Q: What chemical problem does this site on the DUF4920 domain-containing protein from Bacteroidota pose?

A: It mixes loops, strands and helices, with nonpolar side chains lying among charged and polar groups. A binder has to cover the greasy parts while replacing the hydrogen bonds that polar groups give up when water leaves. Every structure and binding outcome here is a computed prediction, not an experimental measurement.

Q: The target sequence is: MKKLIVGALALSLSVTVVSCKKETKTETPAGTDSLNTAMPKDSTTVSKVDSTSTTTPSKSPIADNVITKNVGKYPHEIKLFEDKGIADRLKKLVGNQYDEMIKNFNVESPIVSEDGIYKLHGCKQHDCPGYSTSIYFDSKNDNLNVSIDKNEKITDFAEKGKISVSESLKSK

The starting design, an 81-residue helical minibinder, is: NNDDEEVERLIEIFEEDAEELEEQILKQKDKRKIRRYFYEYELMLDEMEYLINKVDSKELQELYDRAYKEFEELYKEKLKN

Backbone model:
């Protein structure tokens, strides 16, 4: 009940804000560019082809999906579990606990990432100690892990093996 | 769609959540569970703050400020002392 209403409202507001536009976001002076250290890089323009060195993104393409595209947003806001690609993988991975997991993915944190590993977290409304879920996605290896904590009894699921997750990312 | 009625409903939902979390925190004696309820309260506050940045609602801001103060008082009562 609450989750649906909040999710719908958040989604609506996001759409409205985005339609507005471009410049608005610039608030970020984090100035991406400037952060990049003063990049006079352009001024040197040079070089011919940086590309040569950059040999493009290595060989294995890094996965790009609804999780990697939406850092900073809430899973319900982007209807993450309605995305067929991710939902089908999670259902296959978690098996018969999937419906319970989705039902108890109510109080969420926004999607965060570190070094190509992404985390989503949600827990049972008014009973987060009784049911909490963390989902990790390794975009470099296209690998999903799920960790479900029921009153400190943890069950882990991994598609392609356990993802190495930093303590910093775990604490988020 | 930015509708004032939607924001009012959202505020009512957060008020209910804050009251329920306060009740859970006050009745719980296990400090490990209390910390996890405080974590849930933090998640609620973070979502309020996220929405405040999108909606510019004075009423939501006032709710956030009250809930944040209540969080601090509960924390002091149940975990710091």
């Amino acid at each position: 009940m609450k989750k649906l209403i909040v999710g719908a409202l958040a989604l609506s507001l996001s759409v409205t804000v985005v339609s507005c536009k471009k410049e608005t976001k610039t608030e970020t002076p984090a100035g991406t560019d400037s952060l990049n250290t003063a990049m006079p890089k352009d001024s040197t323009t040079v070089s011919k082809v940086d590309s040569t060195s950059t040999t493009t993104p290595s060989k294995s393409p890094i996965a790009d999906n609804v999780i990697t595209k939406n850092v900073g947003k809430y899973p319900h806001e982007i209807k993450l579990f309605e995305d067929k690609g991710i939902a089908d993988r999670l259902k296959k991975l978690v098996g018969n606990q999937y419906d319970e997991m989705i039902k108890n993915f109510n109080v969420e944190s926004p999607i965060v990432s570190e070094d190509g590993i992404y985390k989503l977290h949600g827990c049972k409304q008014h009973d987060c100690p009784g049911y909490s879920t963390s989902i990790y996605f390794d975009s470099k290896n296209d690998n999903l892990n799920v960790s479900i904590d029921k009153n400190e009894k943890i069950t882990d699921f991994a598609e392609k093996g356990k993802i190495s997750v930093s303590e910093s990312l775990k604490s988020k | 769609n930015n509708d004032d009625e939607e924001v009012e409903r959202l505020i009512e939902i957060f008020e209910e959540d804050a009251e329920e979390l306060e009740e859970q925190i006050l009745k719980q004696k296990d400090k490990r569970k209390i910390r996890r309820y405080f974590y849930e309260y933090e998640l609620m506050l973070d979502e309020m703050e996220y929405l405040i940045n999108k909606v510019d609602s004075k009423e939501l801001q006032e709710l956030y400020d009250r809930a944040y103060k209540e969080f601090e008082e509960l924390y002091k009562e149940k975990l710091k002392n």

Each candidate alters the running best binder, initially this design. Which way does binding move with Q24R/E40K?

A: Sharply downward, in the prediction. Binder E40, on helix 2, lies against target V107 and hydrogen-bonds to the backbone of target H126, D127 and C128, while Q24, on helix 1, only grazes target H126. The candidate has no reliable pose. Lysine cannot accept hydrogen bonds as a carboxylate does, a plausible cause, though Q24R may contribute.

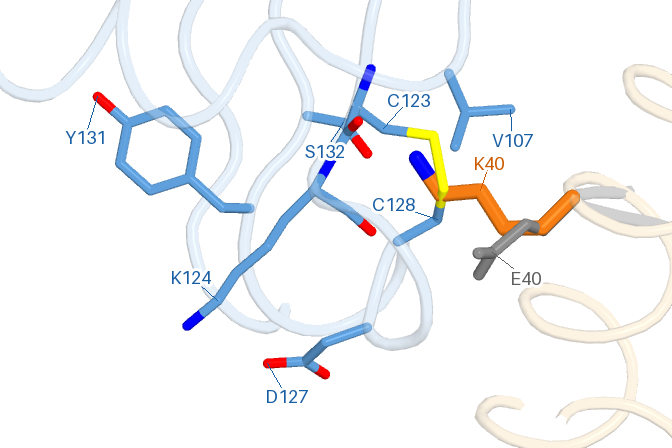
E40K overlaid on the earlier pose near target V107, D127 and C128, with the old side chain gray, the new one orange and target residues blue. These views use one predicted model apiece and draw its polar contacts as dashes; the text counts only contacts that most of the models share.

Q: Does V7F/D17E/Y37F strengthen binding?

A: No, predicted binding gets far weaker. Binder D17, on helix 1, hydrogen-bonds to target Q125 and H126; Y37, on helix 2, rests on target P129; and V7 has no lasting contact. The longer glutamate might spoil those hydrogen bonds, but the candidate cannot be placed with confidence, so the cause stays open.

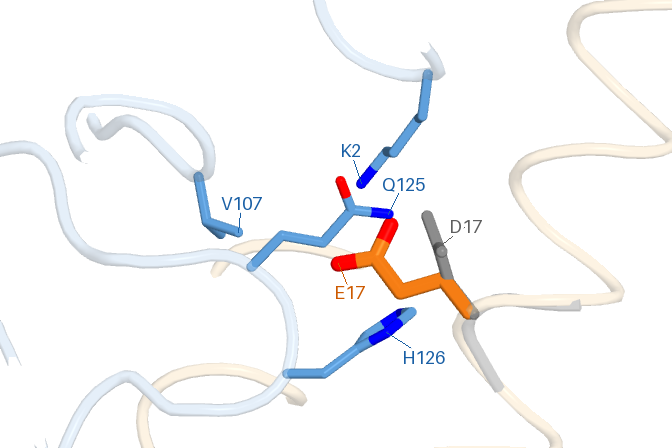
D17E overlaid on the earlier pose, near target Q125 and H126.

Q: Is K33R/Y64H a good or bad idea for binding?

A: A good one: predicted affinity rises, and this becomes the running best. On helix 2, K33 only brushes target P129 and N151, whereas R33, in a shifted pose, forms a salt bridge with target D127 and a hydrogen bond to target N151. Arginine's broad guanidinium group can serve several partners, which may explain the gain. Position 64, on helix 3, has no steady contact either way, though its effect is not isolated.

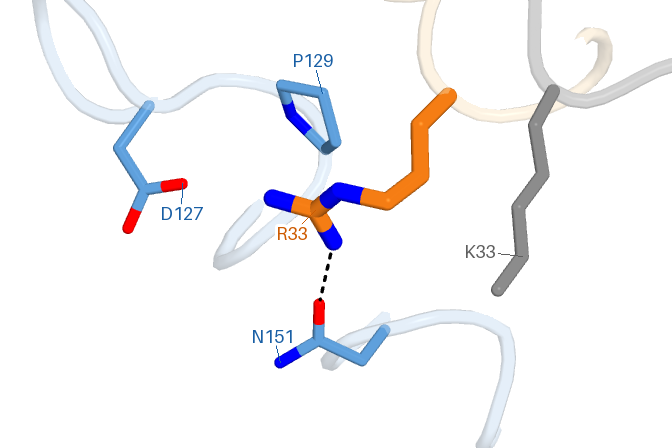
K33R with target D127, P129 and N151.

Q: Does R36D/E47A/L51Q bind better or worse than the running best?

A: Worse, by prediction. All three lie on helix 2. D36 still touches target P129 but loses arginine's hydrogen bond to that residue's backbone and its salt bridge with target D149. A47 gives up hydrogen bonds to target Y74 and H76. The pose shifts, bringing Q51 against target L13 and binder L21 and Y37 against target H126, apparently without compensating.

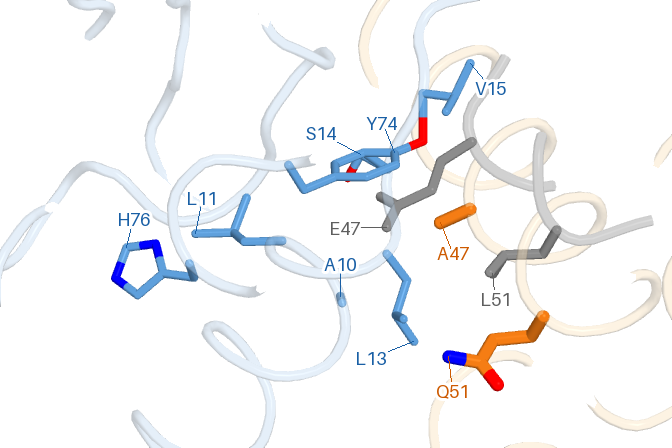
E47A/L51Q with target L13, V15, Y74 and H76.

Q: Is the effect of R32G/E40A/V55F on affinity positive, negative or null?

A: Strongly negative, as modelled. On helix 2, G32 loses the salt bridge to target E152, and A40 keeps only a contact with target C128, without the backbone hydrogen bonds. Position 55 has no steady partner before or after. As the pose shifts, binder D17 also loses its bond to target H126. Removing these polar anchors probably accounts for the drop.

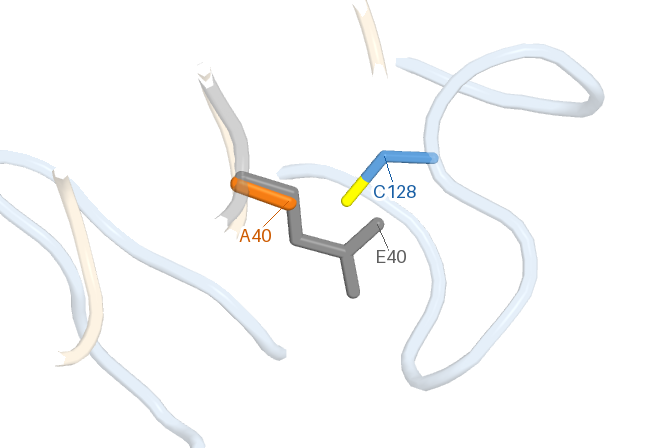
E40A beside target C128, with the old binder overlaid on the new pose.

Q: In which direction does E16Q/E47I move binding?

A: Neither; predicted binding is about level. Position 16, on helix 1, stays out of steady contact. I47 loses the hydrogen bonds to target Y74 and H76 but still covers the tyrosine. In the shifted pose, binder Y39 gains a hydrogen bond to target H121, while R36 loses its bridge to target D149. Packing may be enough at position 47.

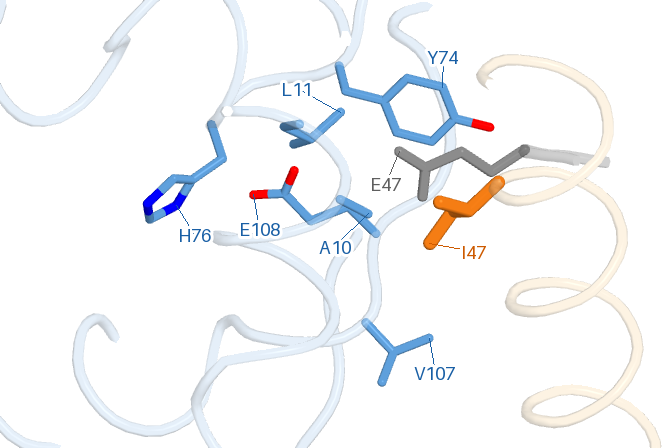
E47I with target Y74 and H76.

Q: Does I13E/M44Y make binding stronger?

A: Yes, it is predicted to, and both substitutions join the running best. On helix 1, I13 lies against target A10, whereas E13 makes a backbone-to-backbone hydrogen bond with target A8. That bond needs no carboxylate and may reflect the shifted pose. On helix 2, Y44 reaches target V107, which M44 does not, while binder E40 slips off that valine. An aromatic ring suits such a nonpolar surface, but neither substitution can take sole credit.

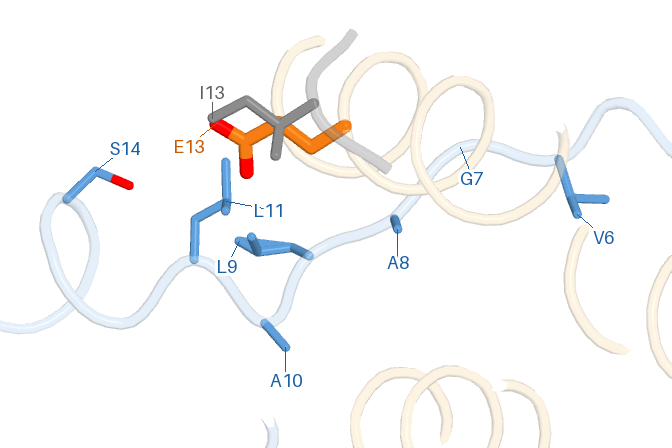
I13E with target A8, L9 and A10.

Q: R32N/Y44F: good idea or bad?

A: Bad; computed binding drops. N32 hardly reaches target E152, so the salt bridge goes, and F44 loses contact with target V107. Binder Y37 picks up target H126 and D127 as the pose shifts. Either the lost charge or the lost hydroxyl could be responsible.

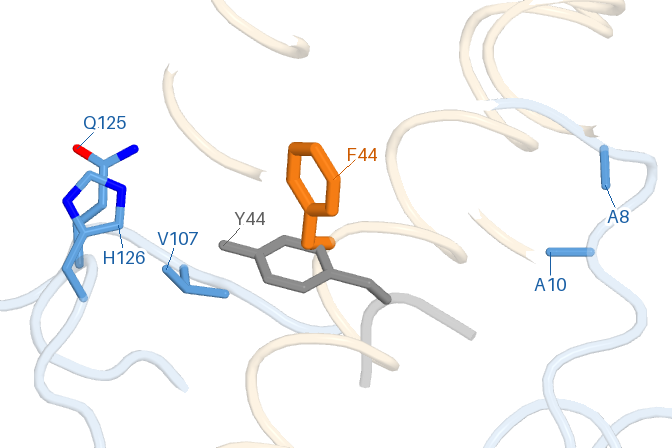
Y44F with target V107, Q125 and H126.

Q: Is E6A/E20I/E47I better or worse than the running best?

A: Neither; predicted binding looks about equal, with a shifted pose. On helix 1, position 6 has no regular partner, and I20 lies against target H126 as the glutamate does. I47 again keeps target Y74 without the hydrogen bonds. These acids seem dispensable here.

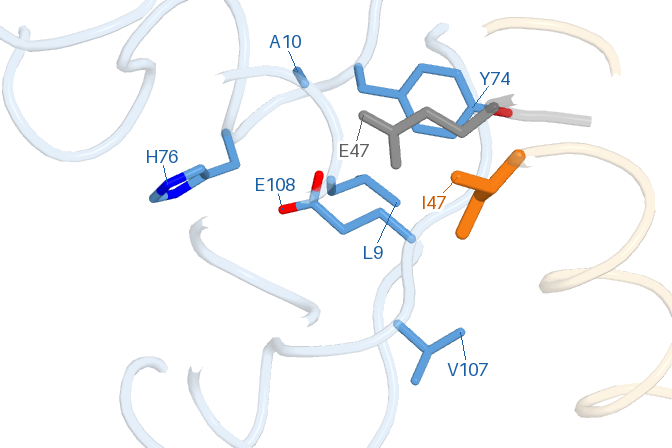
E47I with target Y74, H76 and V107.

Q: What sign does the effect of F14A/L43K on affinity have?

A: Negative, and the predicted loss is large. F14, on helix 1, covers target V6, G7 and A8 and shares a backbone hydrogen bond with the glycine, which A14 merely skims. L43, on helix 2, sits on target V107 and S109; K43 keeps only the valine, which binder E40 also regains as the pose shifts. Removing a ring and placing a charge against a nonpolar surface could both be costly.

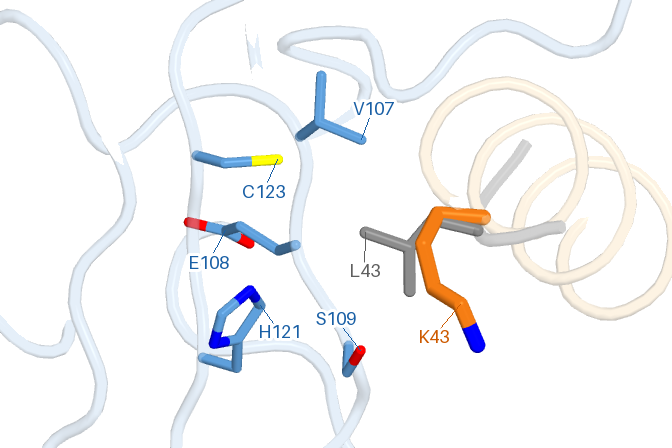
L43K with target V107, E108 and S109.

Q: Which way does R9M/E40A take binding?

A: Steeply downward, by prediction. R9, on helix 1, has only a faint contact with target S14 to lose. A40 again forfeits the bonds to the backbone of target H126, D127 and C128, and in the shifted pose binder E47 loses its bond to target H76. With so little changing at position 9, the missing carboxylate is the likelier cause.

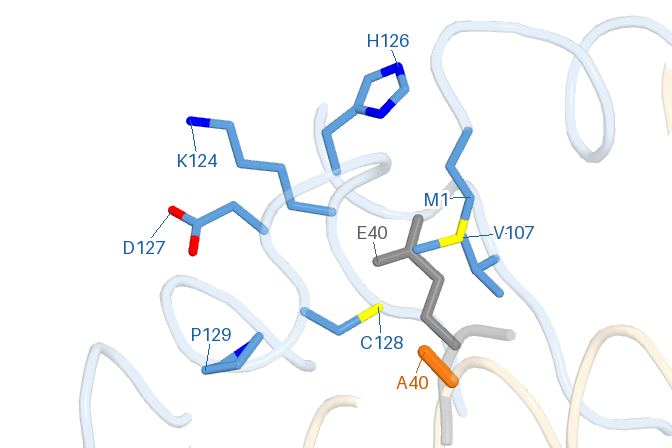
E40A with target H126, D127 and C128.

Q: Does L10M/E20I/R36G strengthen binding?

A: Yes, modelled binding improves, making this the running best. On helix 1, M10 drops leucine's contact with target L9, and I20 stays on target H126. G36 scarcely touches target C128 and P129, giving up arginine's backbone hydrogen bond and its bridge to target D149. These losses do not explain the gain. The pose is different, and perhaps removing a bulky side chain lets the binder settle more favorably.

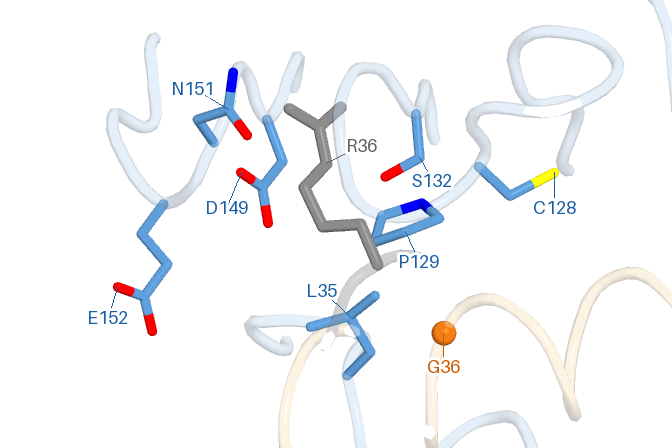
R36G with target C128, P129 and D149.

Q: Is D3P/R32A a good or bad idea?

A: Neither, really; predicted binding holds steady, in a different pose. Position 3, at the start of helix 1, makes no lasting contact. A32 loses the salt bridge to target E152, which suggests that the bridge is optional here and cautions against blaming earlier losses on position 32 alone.

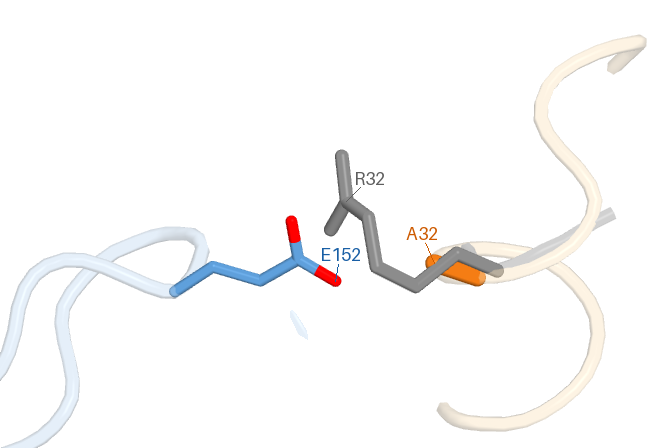
R32A beside target E152, with the old binder overlaid on the new pose.

Q: Does Y39G/E47P/R66E leave binding better or worse?

A: Worse, as computed, and the pose changes. On helix 2, G39 loses tyrosine's packing and hydrogen bond with target H121, while P47 loses the bonds to target Y74 and H76 and only grazes the former. Position 66, on helix 3, has no steady contact. Glycine and proline also tend to destabilize helices, which may add to the cost.

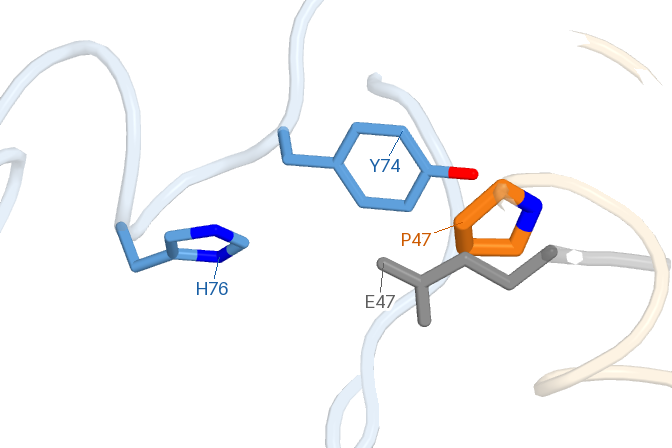
E47P with target Y74 and H76.

Q: Is A18G/L21F positive, negative or null for affinity?

A: Negative, in the prediction. On helix 1, A18 rests on target I5 and L21 lightly touches target H126. In the candidate's different pose, neither replacement holds a contact. Losing alanine's methyl group, loosening the helix or accommodating the larger ring could each matter.

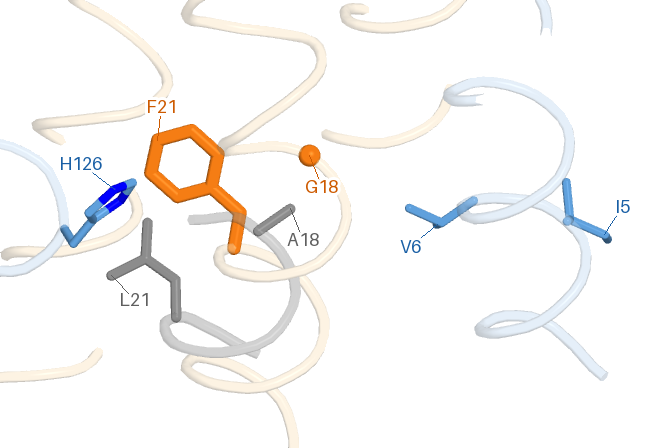
A18G/L21F with target I5, V6 and H126.

Q: Where does binding go with E40M/L43D?

A: Far downward, by prediction, with no dependable pose. Methionine is roughly glutamate's size but cannot reproduce its hydrogen bonds to the target backbone. Aspartate puts a short, charged group where leucine covers target V107 and S109. Both explanations fit the earlier losses at these positions, although neither is isolated.

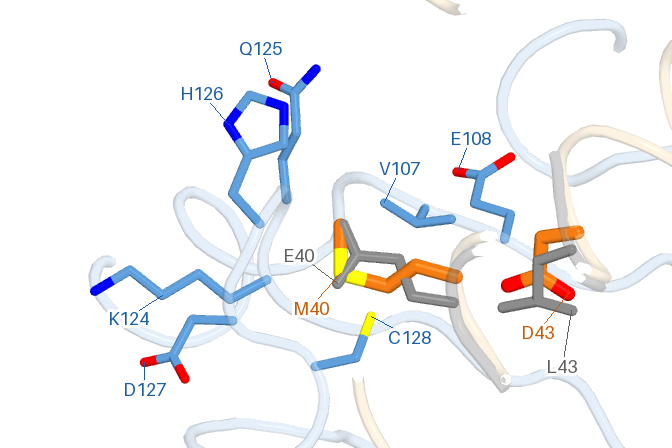
E40M/L43D overlaid on the earlier pose, near target V107, H126, D127 and C128.

Q: Does D4E/F14M/R33M tighten binding?

A: No, it is expected to stay about the same. Position 4, on helix 1, has no steady partner, and M14 loses phenylalanine's contact with target I5. M33 stays on target P129 but loses the polar links to target D127 and N151. The shifted pose may compensate: binder D17 and L21 settle against target H126, and R32 hydrogen-bonds to target N151.

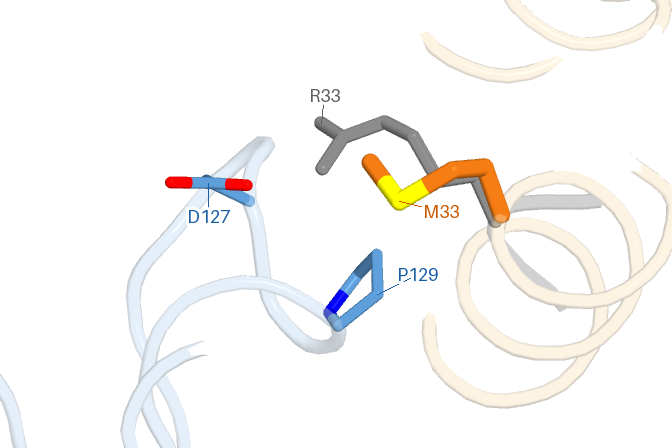
R33M with target D127 and P129, the old binder overlaid on the new pose.

Q: Which design comes out best overall?

A: The one carrying L10M/I13E/E20I/K33R/R36G/M44Y/Y64H. It is predicted to bind far better than the start, with a confidently modelled interface.

Its sequence is: NNDDEEVERMIEEFEEDAEILEEQILKQKDKRRIRGYFYEYELYLDEMEYLINKVDSKELQELHDRAYKEFEELYKEKLKN

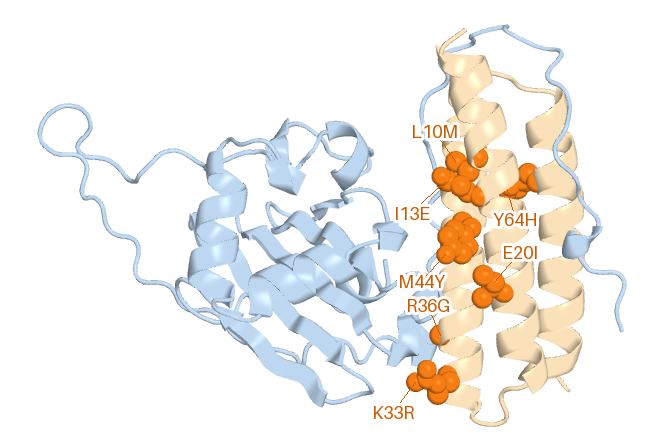
The final complex, with the target pale blue, the binder pale orange and side chains that differ from the start as orange spheres.

Q: What does this target want from a binder?

A: The predictions favor a helix that presents glutamate at position 40 to the backbone of target H126, D127 and C128, with a nonpolar side chain such as leucine at 43 over target V107 and S109. Every candidate replacing either fares far worse, though always alongside other substitutions.

Around that core, they favor tyrosines at 39 and 44, against target H121 and V107 respectively, aspartate at 17 for target Q125 and H126, and alanine at 18 against target I5. Binder positions 20 and 47 accept glutamate or isoleucine, both able to lie against target H126 and Y74 respectively. Arginine at 33 and glycine at 36 each accompany a predicted gain, yet R32, R33 and F14 all appear replaceable in the final design.

The predictions argue against removing the carboxylate at 40, putting a charge at 43, or exchanging the contacting side chains at 18 and 39 for glycine or at 47 for proline.